A binder for this acetyltransferase, a GNAT family protein from Pseudomonadota, faces a chemically mixed site. Nonpolar side chains on a strand and a helix lie among loops that offer arginines, aspartates and exposed backbone. The problem is to cover the greasy surface without burying polar groups that have no partner.

The target sequence is: MRIRPATEADVAALIAIDSVAPQDAHRRVQIRQWCMAGNCYLAEGEEGQLMAYGVLNGHFFGCGFIEMLMVAAGGRRHGTGARMIAALISRCPQPKLFTSTNRSNLPMRALLLKAGFIESGYIENLDENDPELVFFYPRRGAEN

The starting design, a 64-residue minibinder, is: MTIKELREQGYSLREIAEYVVEEYPDGDFSILEVSQRYLRKYVGFTKEEASELIAIINELMAKQ

Structure prediction before any mutation:
């Protein structure tokens, strides 16, 4: 599995694997914007098939933030989500890295904890009765 | 298979939850979209169906 930056040439393929984009024009616009900004990374299998994509930016109080993680159906049974998280952690240039998920999303919470994130607060009022939990990745070797 | 595809094929909420729990340790795909918002807006579950699915997932994960 190879991980590389996505470009505008990849947008159509990313839309095809996204669970939301086929039915939501706003998500299709977001994918294009993420690629043009240089914030989107994709994972390819050995035959060039798209396995996953992830979005990493520096827009969380100047810290790194994982904005999106999407795994294609063809990426199953290979630990593709965990591998993508590890790659985004490695590629994050900021000393601090965050991400988030809804409290109701127990599988994602478990995955983030397994990847080494720790809980770091929550934001109410984004969704009714389902707060957004914030997660922090403690990086070693970062200088103050 | 995605949760949307499983629903479209007629799998029960419990069958879908079992699939999700079986796949989540590897970070595969649609388990990353298990939230009330995603389930209702993009999969097409009612509020009650989404709540029930999440509750079953919670039950199954607690048994592990």
């Amino acid at each position: 599995m190879r991980i590389r930056p996505a470009t505008e040439a990849d947008v159509a393929a990313l839309i095809a694997i996204d669970s939301v984009a086929p039915q939501d024009a706003h998500r299709r616009v977001q994918i294009r914007q993420w690629c043009m900004a240089g914030n989107c990374y994709l994972a390819e299998g050995e035959e060039g098939q798209l396995m996953a994509y992830g979005v990493l930016n520096g827009h969380f109080f100047g810290c790194g933030f994982i904005e999106m993680l999407m795994v294609a159906a063809g990426g199953r049974r290979h630990g593709t989500g965990a591998r993508m998280i590890a790659a985004l952690i490695s590629r994050c240039p900021q000393p601090k890295l965050f991400t988030s998920t809804n409290r109701s999303n127990l599988p994602m919470r478990a995955l983030l904890l397994k990847a080494g994130f720790i809980e770091s607060g929550y934001i109410e009022n984004l969704d009714e009765n389902d707060p957004e939990l914030v997660f922090f990745y403690p990086r070693r070797g970062a200088e103050n | 298979m995605t949760i949307k595809e499983l629903r479209e094929q007629g799998y029960s909420l419990r069958e879908i939850a079992e699939y999700v729990v079986e796949e989540y340790p590897d970070g595969d795909f649609s388990i990353l979209e298990v939230s009330q918002r995603y389930l209702r807006k993009y999969v097409g579950f009612t509020k009650e169906e989404a709540s029930e699915l999440i509750a079953i997932i919670n039950e199954l994960m607690a048994k592990q």

All structures and binding effects here are computed, not measured, and may be mistaken.

The binder meets the target through its helices and a long loop between helices 2 and 3. Each variant is made from the reference, the best design so far, and compared with it. Mutations always refer to the binder.

## Variant 1: K4R, V34G

In helix 1, binder K4 grazes target Q23. In the loop, binder V34 rests on target P107 and makes a backbone hydrogen bond to N105. The variant is predicted to bind better and becomes the reference.

R4 hydrogen bonds to target Q23 and the backbone of S19, while G34 only brushes target S104 and N105. Arginine's extra hydrogen bond donors may explain the gain, or glycine may relax the loop. The two effects cannot be separated.

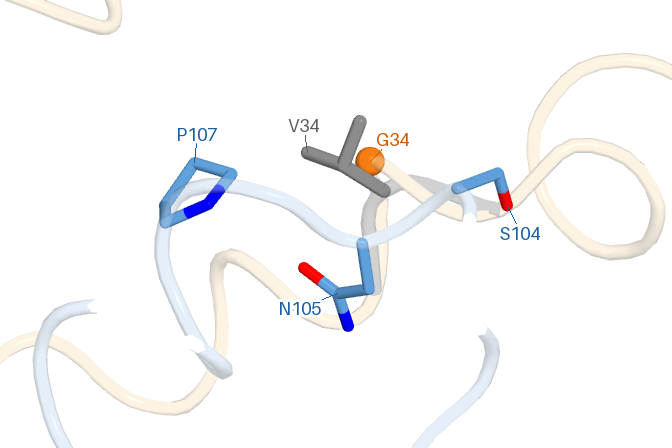
V34G is shown with the old residue in gray, the new one in orange, and target S104, N105 and P107 in blue. In every panel, a dashed line is a polar contact in that particular model; the text goes by what most predictions agree on, which may be fewer bonds.

## Variant 2: F29M, S30N, E33D

In the binder loop, F29 lies against target L69 and M108, S30 touches target M70 and hydrogen bonds to the V71 backbone, and E33 forms a salt bridge with target R76. Together the mutations are predicted to be harmless but no improvement, so the reference stays.

M29 shifts to target P107. N30 and D33 preserve the old contacts, and D33 adds a hydrogen bond to target S19. These small polar replacements probably do much the same work as the originals.

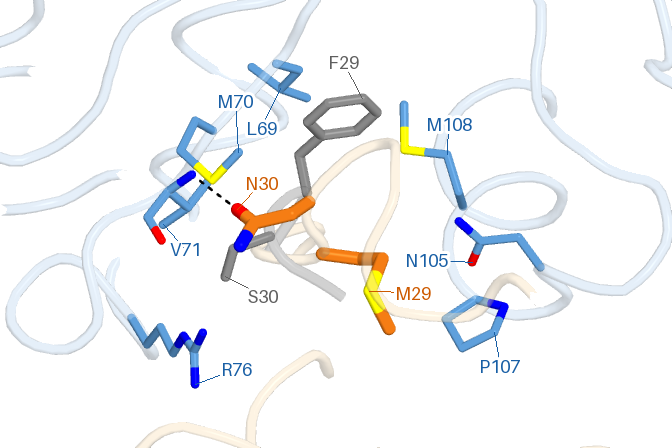
F29M and S30N are shown with target L69, M70, V71, P107 and M108.

## Variant 3: D28E, F29I, E33Y

Binder D28 leans on target R76 and hydrogen bonds to the R77 backbone. F29 contacts target L69 and M108, and E33 pairs with target R76. This set is expected to reduce affinity greatly.

E28 loses the backbone bond, I29 moves to target P107, and Y33 cannot form the salt bridge. Weakening both acidic attachments to the target's arginine loop is a likely cause.

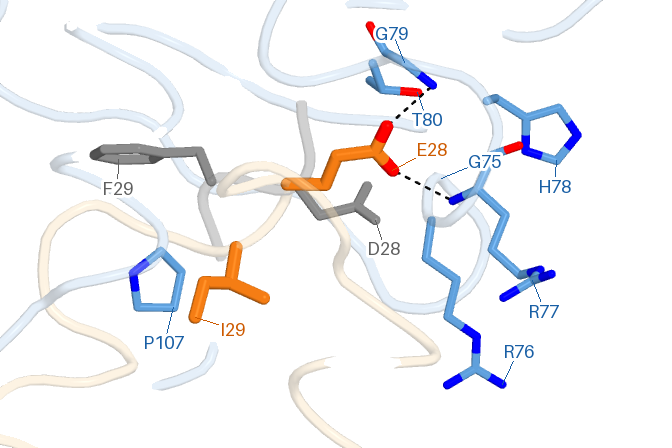
F29I and D28E appear with target R76, R77 and P107.

## Variant 4: F29L, Q36P

Binder F29 sits against target L69 and M108. Q36, in helix 3, touches target S104 and bonds to it through its own backbone. The variant is predicted to bind worse.

L29 settles on target P107, P36 loses the hydrogen bond, and binder S35 and R37 lose packing against target N102 and D127. Proline lacks an amide hydrogen and restricts the backbone, so it may distort this segment.

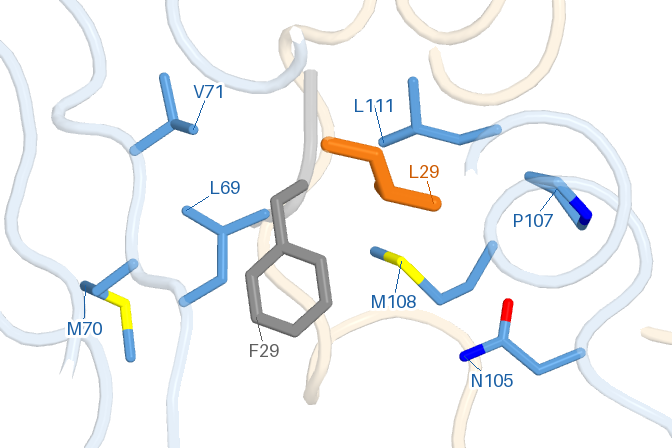
F29L is drawn among target L69, P107, M108 and L111.

## Variant 5: V20M, E33G

Binder V20, in helix 2, lightly touches target P107, while E33 pairs with target R76. These mutations are predicted to be harmful.

M20 finds no lasting contact, G33 gives up the salt bridge, and the binder shifts on the target. Binder E23 now pairs with target R76, but R4 loses its bond to target S19. The acid at position 33 may help hold the binder in place.

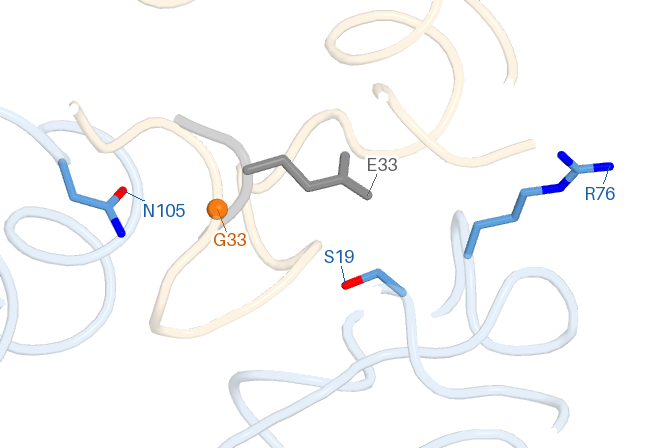
E33G is shown with target S19, R76 and N105.

## Variant 6: F29L, L32D, Q36Y

Binder F29 contacts target L69 and M108, L32 covers target M68 and M108, and Q36 bonds to target S104. The combination is expected to enhance affinity greatly, and all three mutations enter the reference.

L29 rests on target P107, D32 lightly touches target R27, M68 and N105, and Y36 retains the backbone bond. Binder D26 and D28 gain backbone hydrogen bonds to target A82 and R76, suggesting a better seated loop. Aspartate may also suit the nearby positive charge of target R27. F29L was part of variant 4 too, so it is unlikely to explain the gain alone.

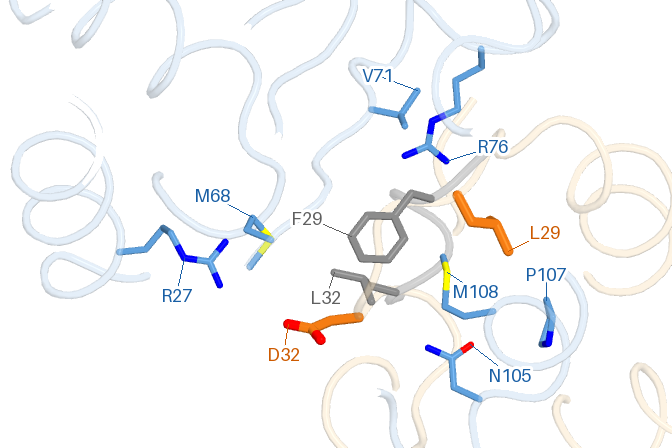
F29L and L32D appear with target R27, M68, P107 and M108.

## Variant 7: S30Q, I31H

Binder S30 touches target M70 and hydrogen bonds to R76 and the V71 backbone. I31 nestles among target M68, L69 and M108, with backbone bonds to L69 and N105. The variant is predicted to bind much worse.

Q30 loses serine's hydrogen bonds, whereas H31 keeps isoleucine's contacts. Glutamine may be too long here, and the polar histidine ring may be costly to bury among nonpolar groups.

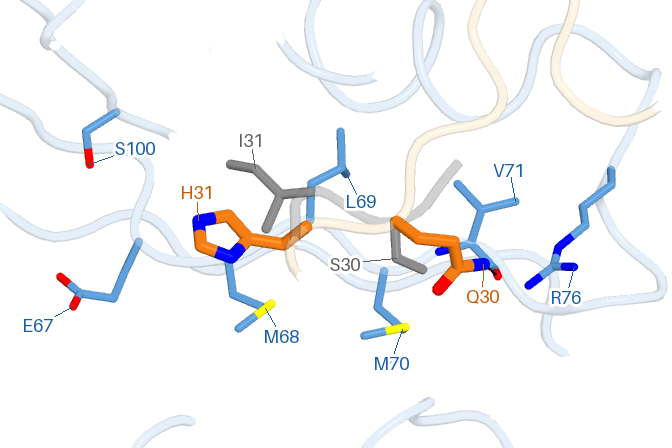
I31H and S30Q are drawn with target M68, L69, M70, V71 and R76.

## Variant 8: R4L, G27Q, S30W

Binder R4 bonds to the backbone of target S19, G27 pairs backbone to backbone with target G81, and S30 bonds to target V71 and R76. Replacing them is predicted to be very harmful.

No reliable binding arrangement emerges, so the new contacts are unknown. Leucine cannot supply arginine's hydrogen bonds, and larger residues at 27 and 30 could crowd the loop away from the target.

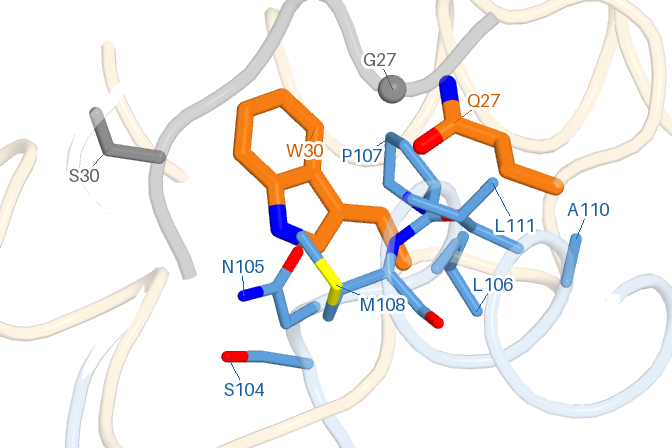
G27Q and S30W are overlaid on the reference pose near target N105, P107 and M108.

## Variant 9: D26M, S35T

At the end of helix 2, binder D26 shares a backbone hydrogen bond with target A82. S35 fits against target N102 and N105. The pair is expected to reduce affinity sharply.

M26 lies against target R77 and H78 without the backbone bond, while T35 keeps serine's contacts. The lost bond is the more visible explanation, though threonine's branching could also matter.

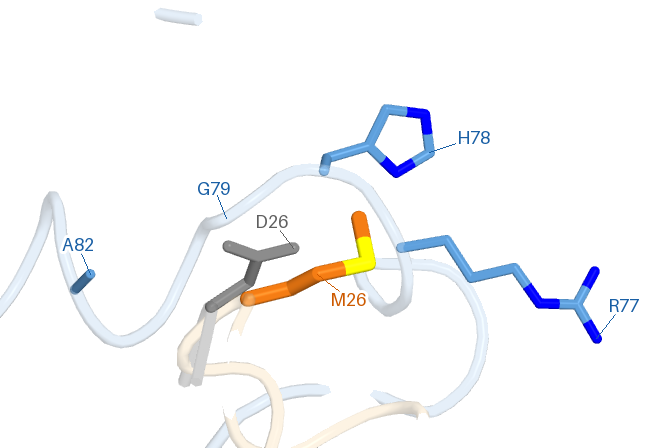
D26M is shown with target R77, H78, G79 and A82.

## Variant 10: E33D, Y38F

Binder E33 pairs with target R76. In helix 3, Y38 hydrogen bonds to target S19 and covers target V20. This variant is predicted to bind worse.

D33 keeps the salt bridge, and F38 packs in the same place but has no hydroxyl to bond with. Since E33D was tolerated in variant 2, the missing hydroxyl is the likelier cause.

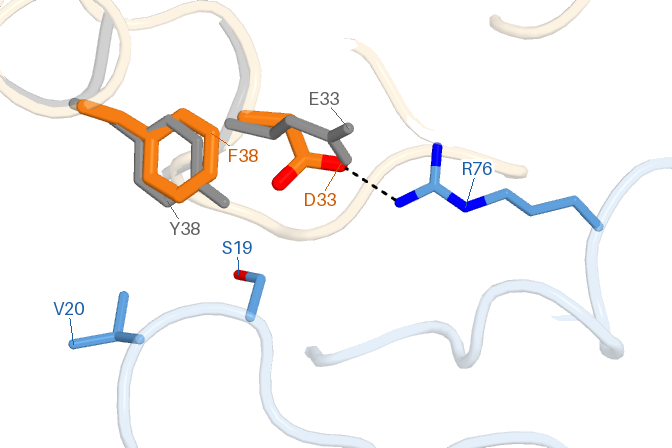
Y38F and E33D appear with target S19, V20 and R76.

## Variant 11: E23K, S30N, S35A

Binder E23, in helix 2, forms a salt bridge with target R77. S30 bonds to target V71 and R76, and S35 touches target N102 and N105. The mutations are predicted to be strongly harmful.

The binder cannot be placed with confidence. S30N was tolerated in an earlier reference, which points toward repulsion between K23 and target R77, or toward the smaller residue at 35.

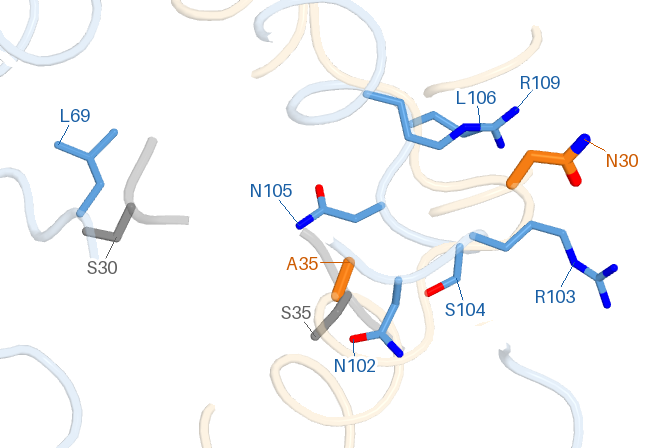
S30N and S35A are laid onto the reference pose with target L69, N102 and N105.

## Variant 12: R4Y, M61N

Binder R4 bonds to the target S19 backbone, and M61, in helix 4, covers target L106 and P107. The variant is predicted to bind far worse.

Again there is no dependable model of the complex. Short, polar asparagine is probably a poor cover for that nonpolar patch, and tyrosine may fail to reproduce arginine's bond.

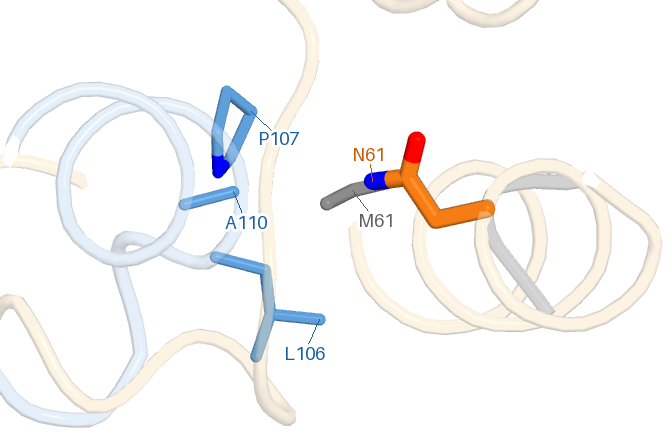
M61N is superimposed on the reference pose beside target L106, P107 and A110.

## Variant 13: E23N, D26E

Binder E23 packs against target R77 and pairs with its charge, while D26 makes a backbone bond to target A82. These mutations are predicted to be helpful, and both join the reference.

N23 hydrogen bonds to target R77, and E26 preserves the backbone bond. Trading a salt bridge for a neutral hydrogen bond is no obvious advantage, so the contacts leave the gain unexplained.

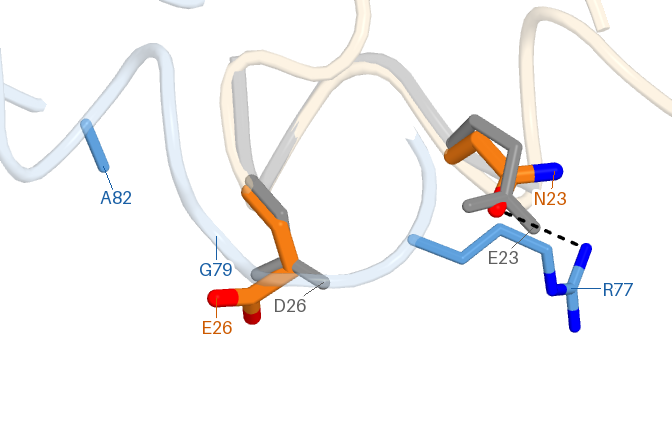
D26E and E23N are drawn with target R77, G79 and A82.

## Variant 14: N23D, E26D, I31F

Binder N23 and E26 bond to target R77 and A82, respectively, and I31 sits among target M68, L69 and M108. The changes are expected to reduce affinity.

D23 restores a salt bridge, D26 keeps the backbone bond, and F31 additionally reaches target I66. However, binder S30 and Y38 lose hydrogen bonds to target R76 and S19. The larger ring may displace the loop, although this variant also removes both mutations from variant 13.

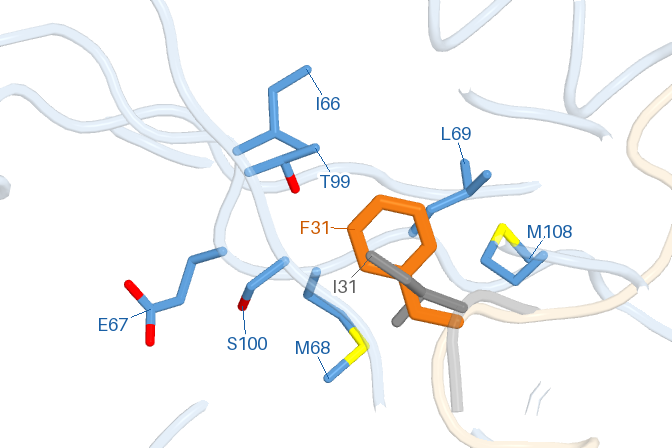
I31F is shown among target I66, M68, L69 and M108.

## Variant 15: D32Y, Y42M

In the current reference, binder D32 forms a salt bridge with target R27. Y42, in helix 3, rests on target V20 and hydrogen bonds to target D24. The variant is predicted to bind much worse.

Y32 lies against target M68 and M42 still touches target V20, but both polar interactions vanish. Nonpolar contact apparently cannot make up for them.

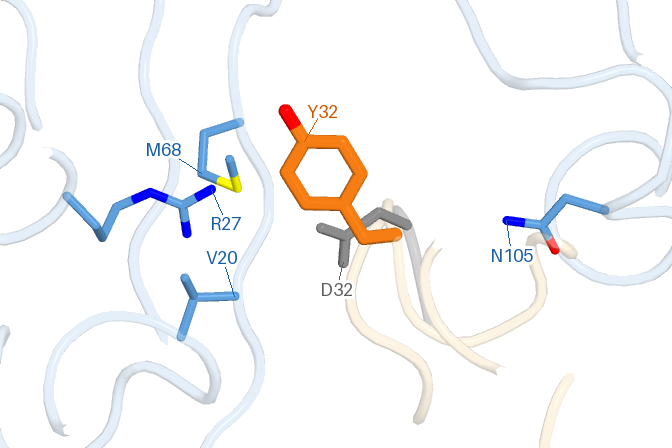
D32Y appears with target V20, R27, M68 and N105.

## Variant 16: S30Q, I31V

Binder S30 bonds to target V71 and R76. I31 contacts target M68, L69 and M108 and pairs with the L69 backbone. This combination is predicted to be very harmful.

Q30 bonds to the backbones of target I17 and V71 but releases R76. V31 loses both target M68 and the bond to L69, and binder E26 loses its bond to target A82. A longer residue beside a shorter one may pull the loop out of register.

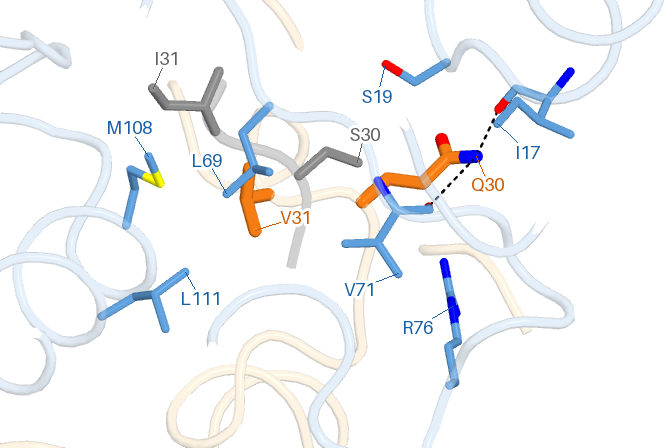
I31V and S30Q are drawn with target I17, L69, V71, R76 and M108.

## Variant 17: S35Q, I54L

Binder S35 fits against target N102 and N105, while I54, in helix 4, skims target S104 and L106. The mutations are expected to reduce affinity substantially.

Q35 retains only target N102, and L54 remains peripheral. Binder S30 and Y38 lose their bonds to target R76 and S19, suggesting that bulk at 35 disturbs the neighboring interface.

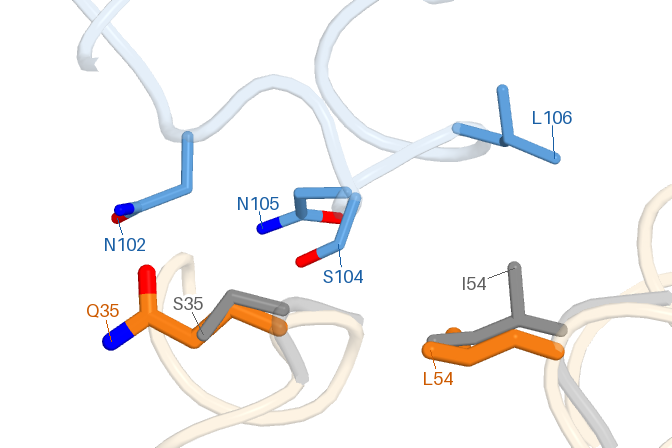
S35Q and I54L are shown with target N102, S104, N105 and L106.

## Variant 18: R4N, N23Q, G27W

Binder R4, N23 and G27 hydrogen bond to target S19, R77 and G81, respectively. The variant is predicted to bind far worse.

Its position on the target is too uncertain to assign contacts. As in variant 8, a side chain at 27 may prevent the backbones from meeting, but both variants also remove R4, so the cause remains open.

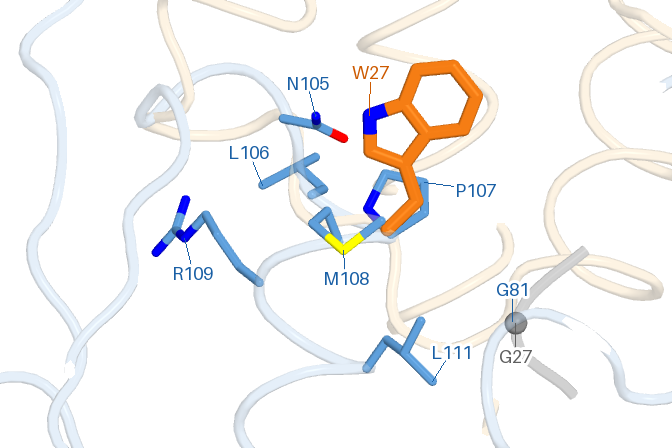
G27W is overlaid on the reference pose with target G81, P107, M108 and L111.

## What the target asks of a binder

The best design is variant 13, which carries K4R, E23N, D26E, F29L, L32D, V34G and Q36Y. It has a confidently modelled interface and is predicted to bind far better than the starting design.

Its sequence is: MTIRELREQGYSLREIAEYVVENYPEGDLSIDEGSYRYLRKYVGFTKEEASELIAIINELMAKQ

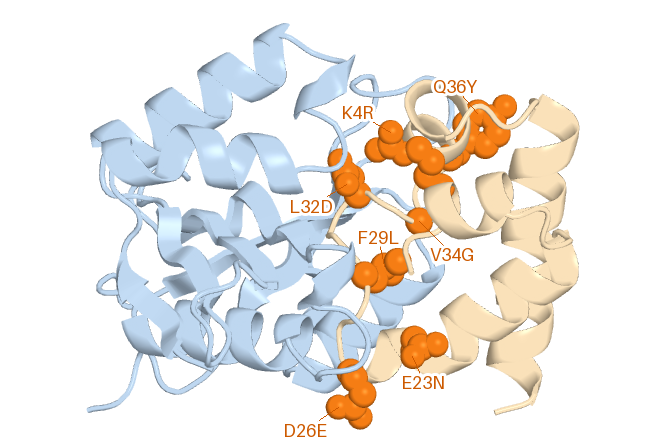
The final complex is shown with the target in pale blue, the binder in pale orange, and side chains that differ from the start as orange spheres.

The predictions favor a binder loop that follows the target backbone closely, with binder E26, G27 and I31 making main-chain bonds to target A82, G81 and L69. They favor glycine at 27, small polar residues at 30 and 35, and medium aliphatic residues at 29 and 31 against target M68, L69, P107 and M108. Acids at binder 28, 32 and 33 engage the target's R77 backbone, R27 and R76, respectively.

Around the loop, the favored design uses arginine at 4 to reach target S19 and asparagine at 23 to meet target R77. Tyrosines at 38 and 42 cover target V20 while bonding to target S19 and D24. Binder Y24, I57 and M61 supply nonpolar surface around target P107.

The predictions disfavor bulk at binder 27, 30 and 35, proline at 36, positive charge at 23, a short polar residue at 61, and removal of the loop's acids or the tyrosine hydroxyls. Because every variant combines mutations, each of these preferences is an inference.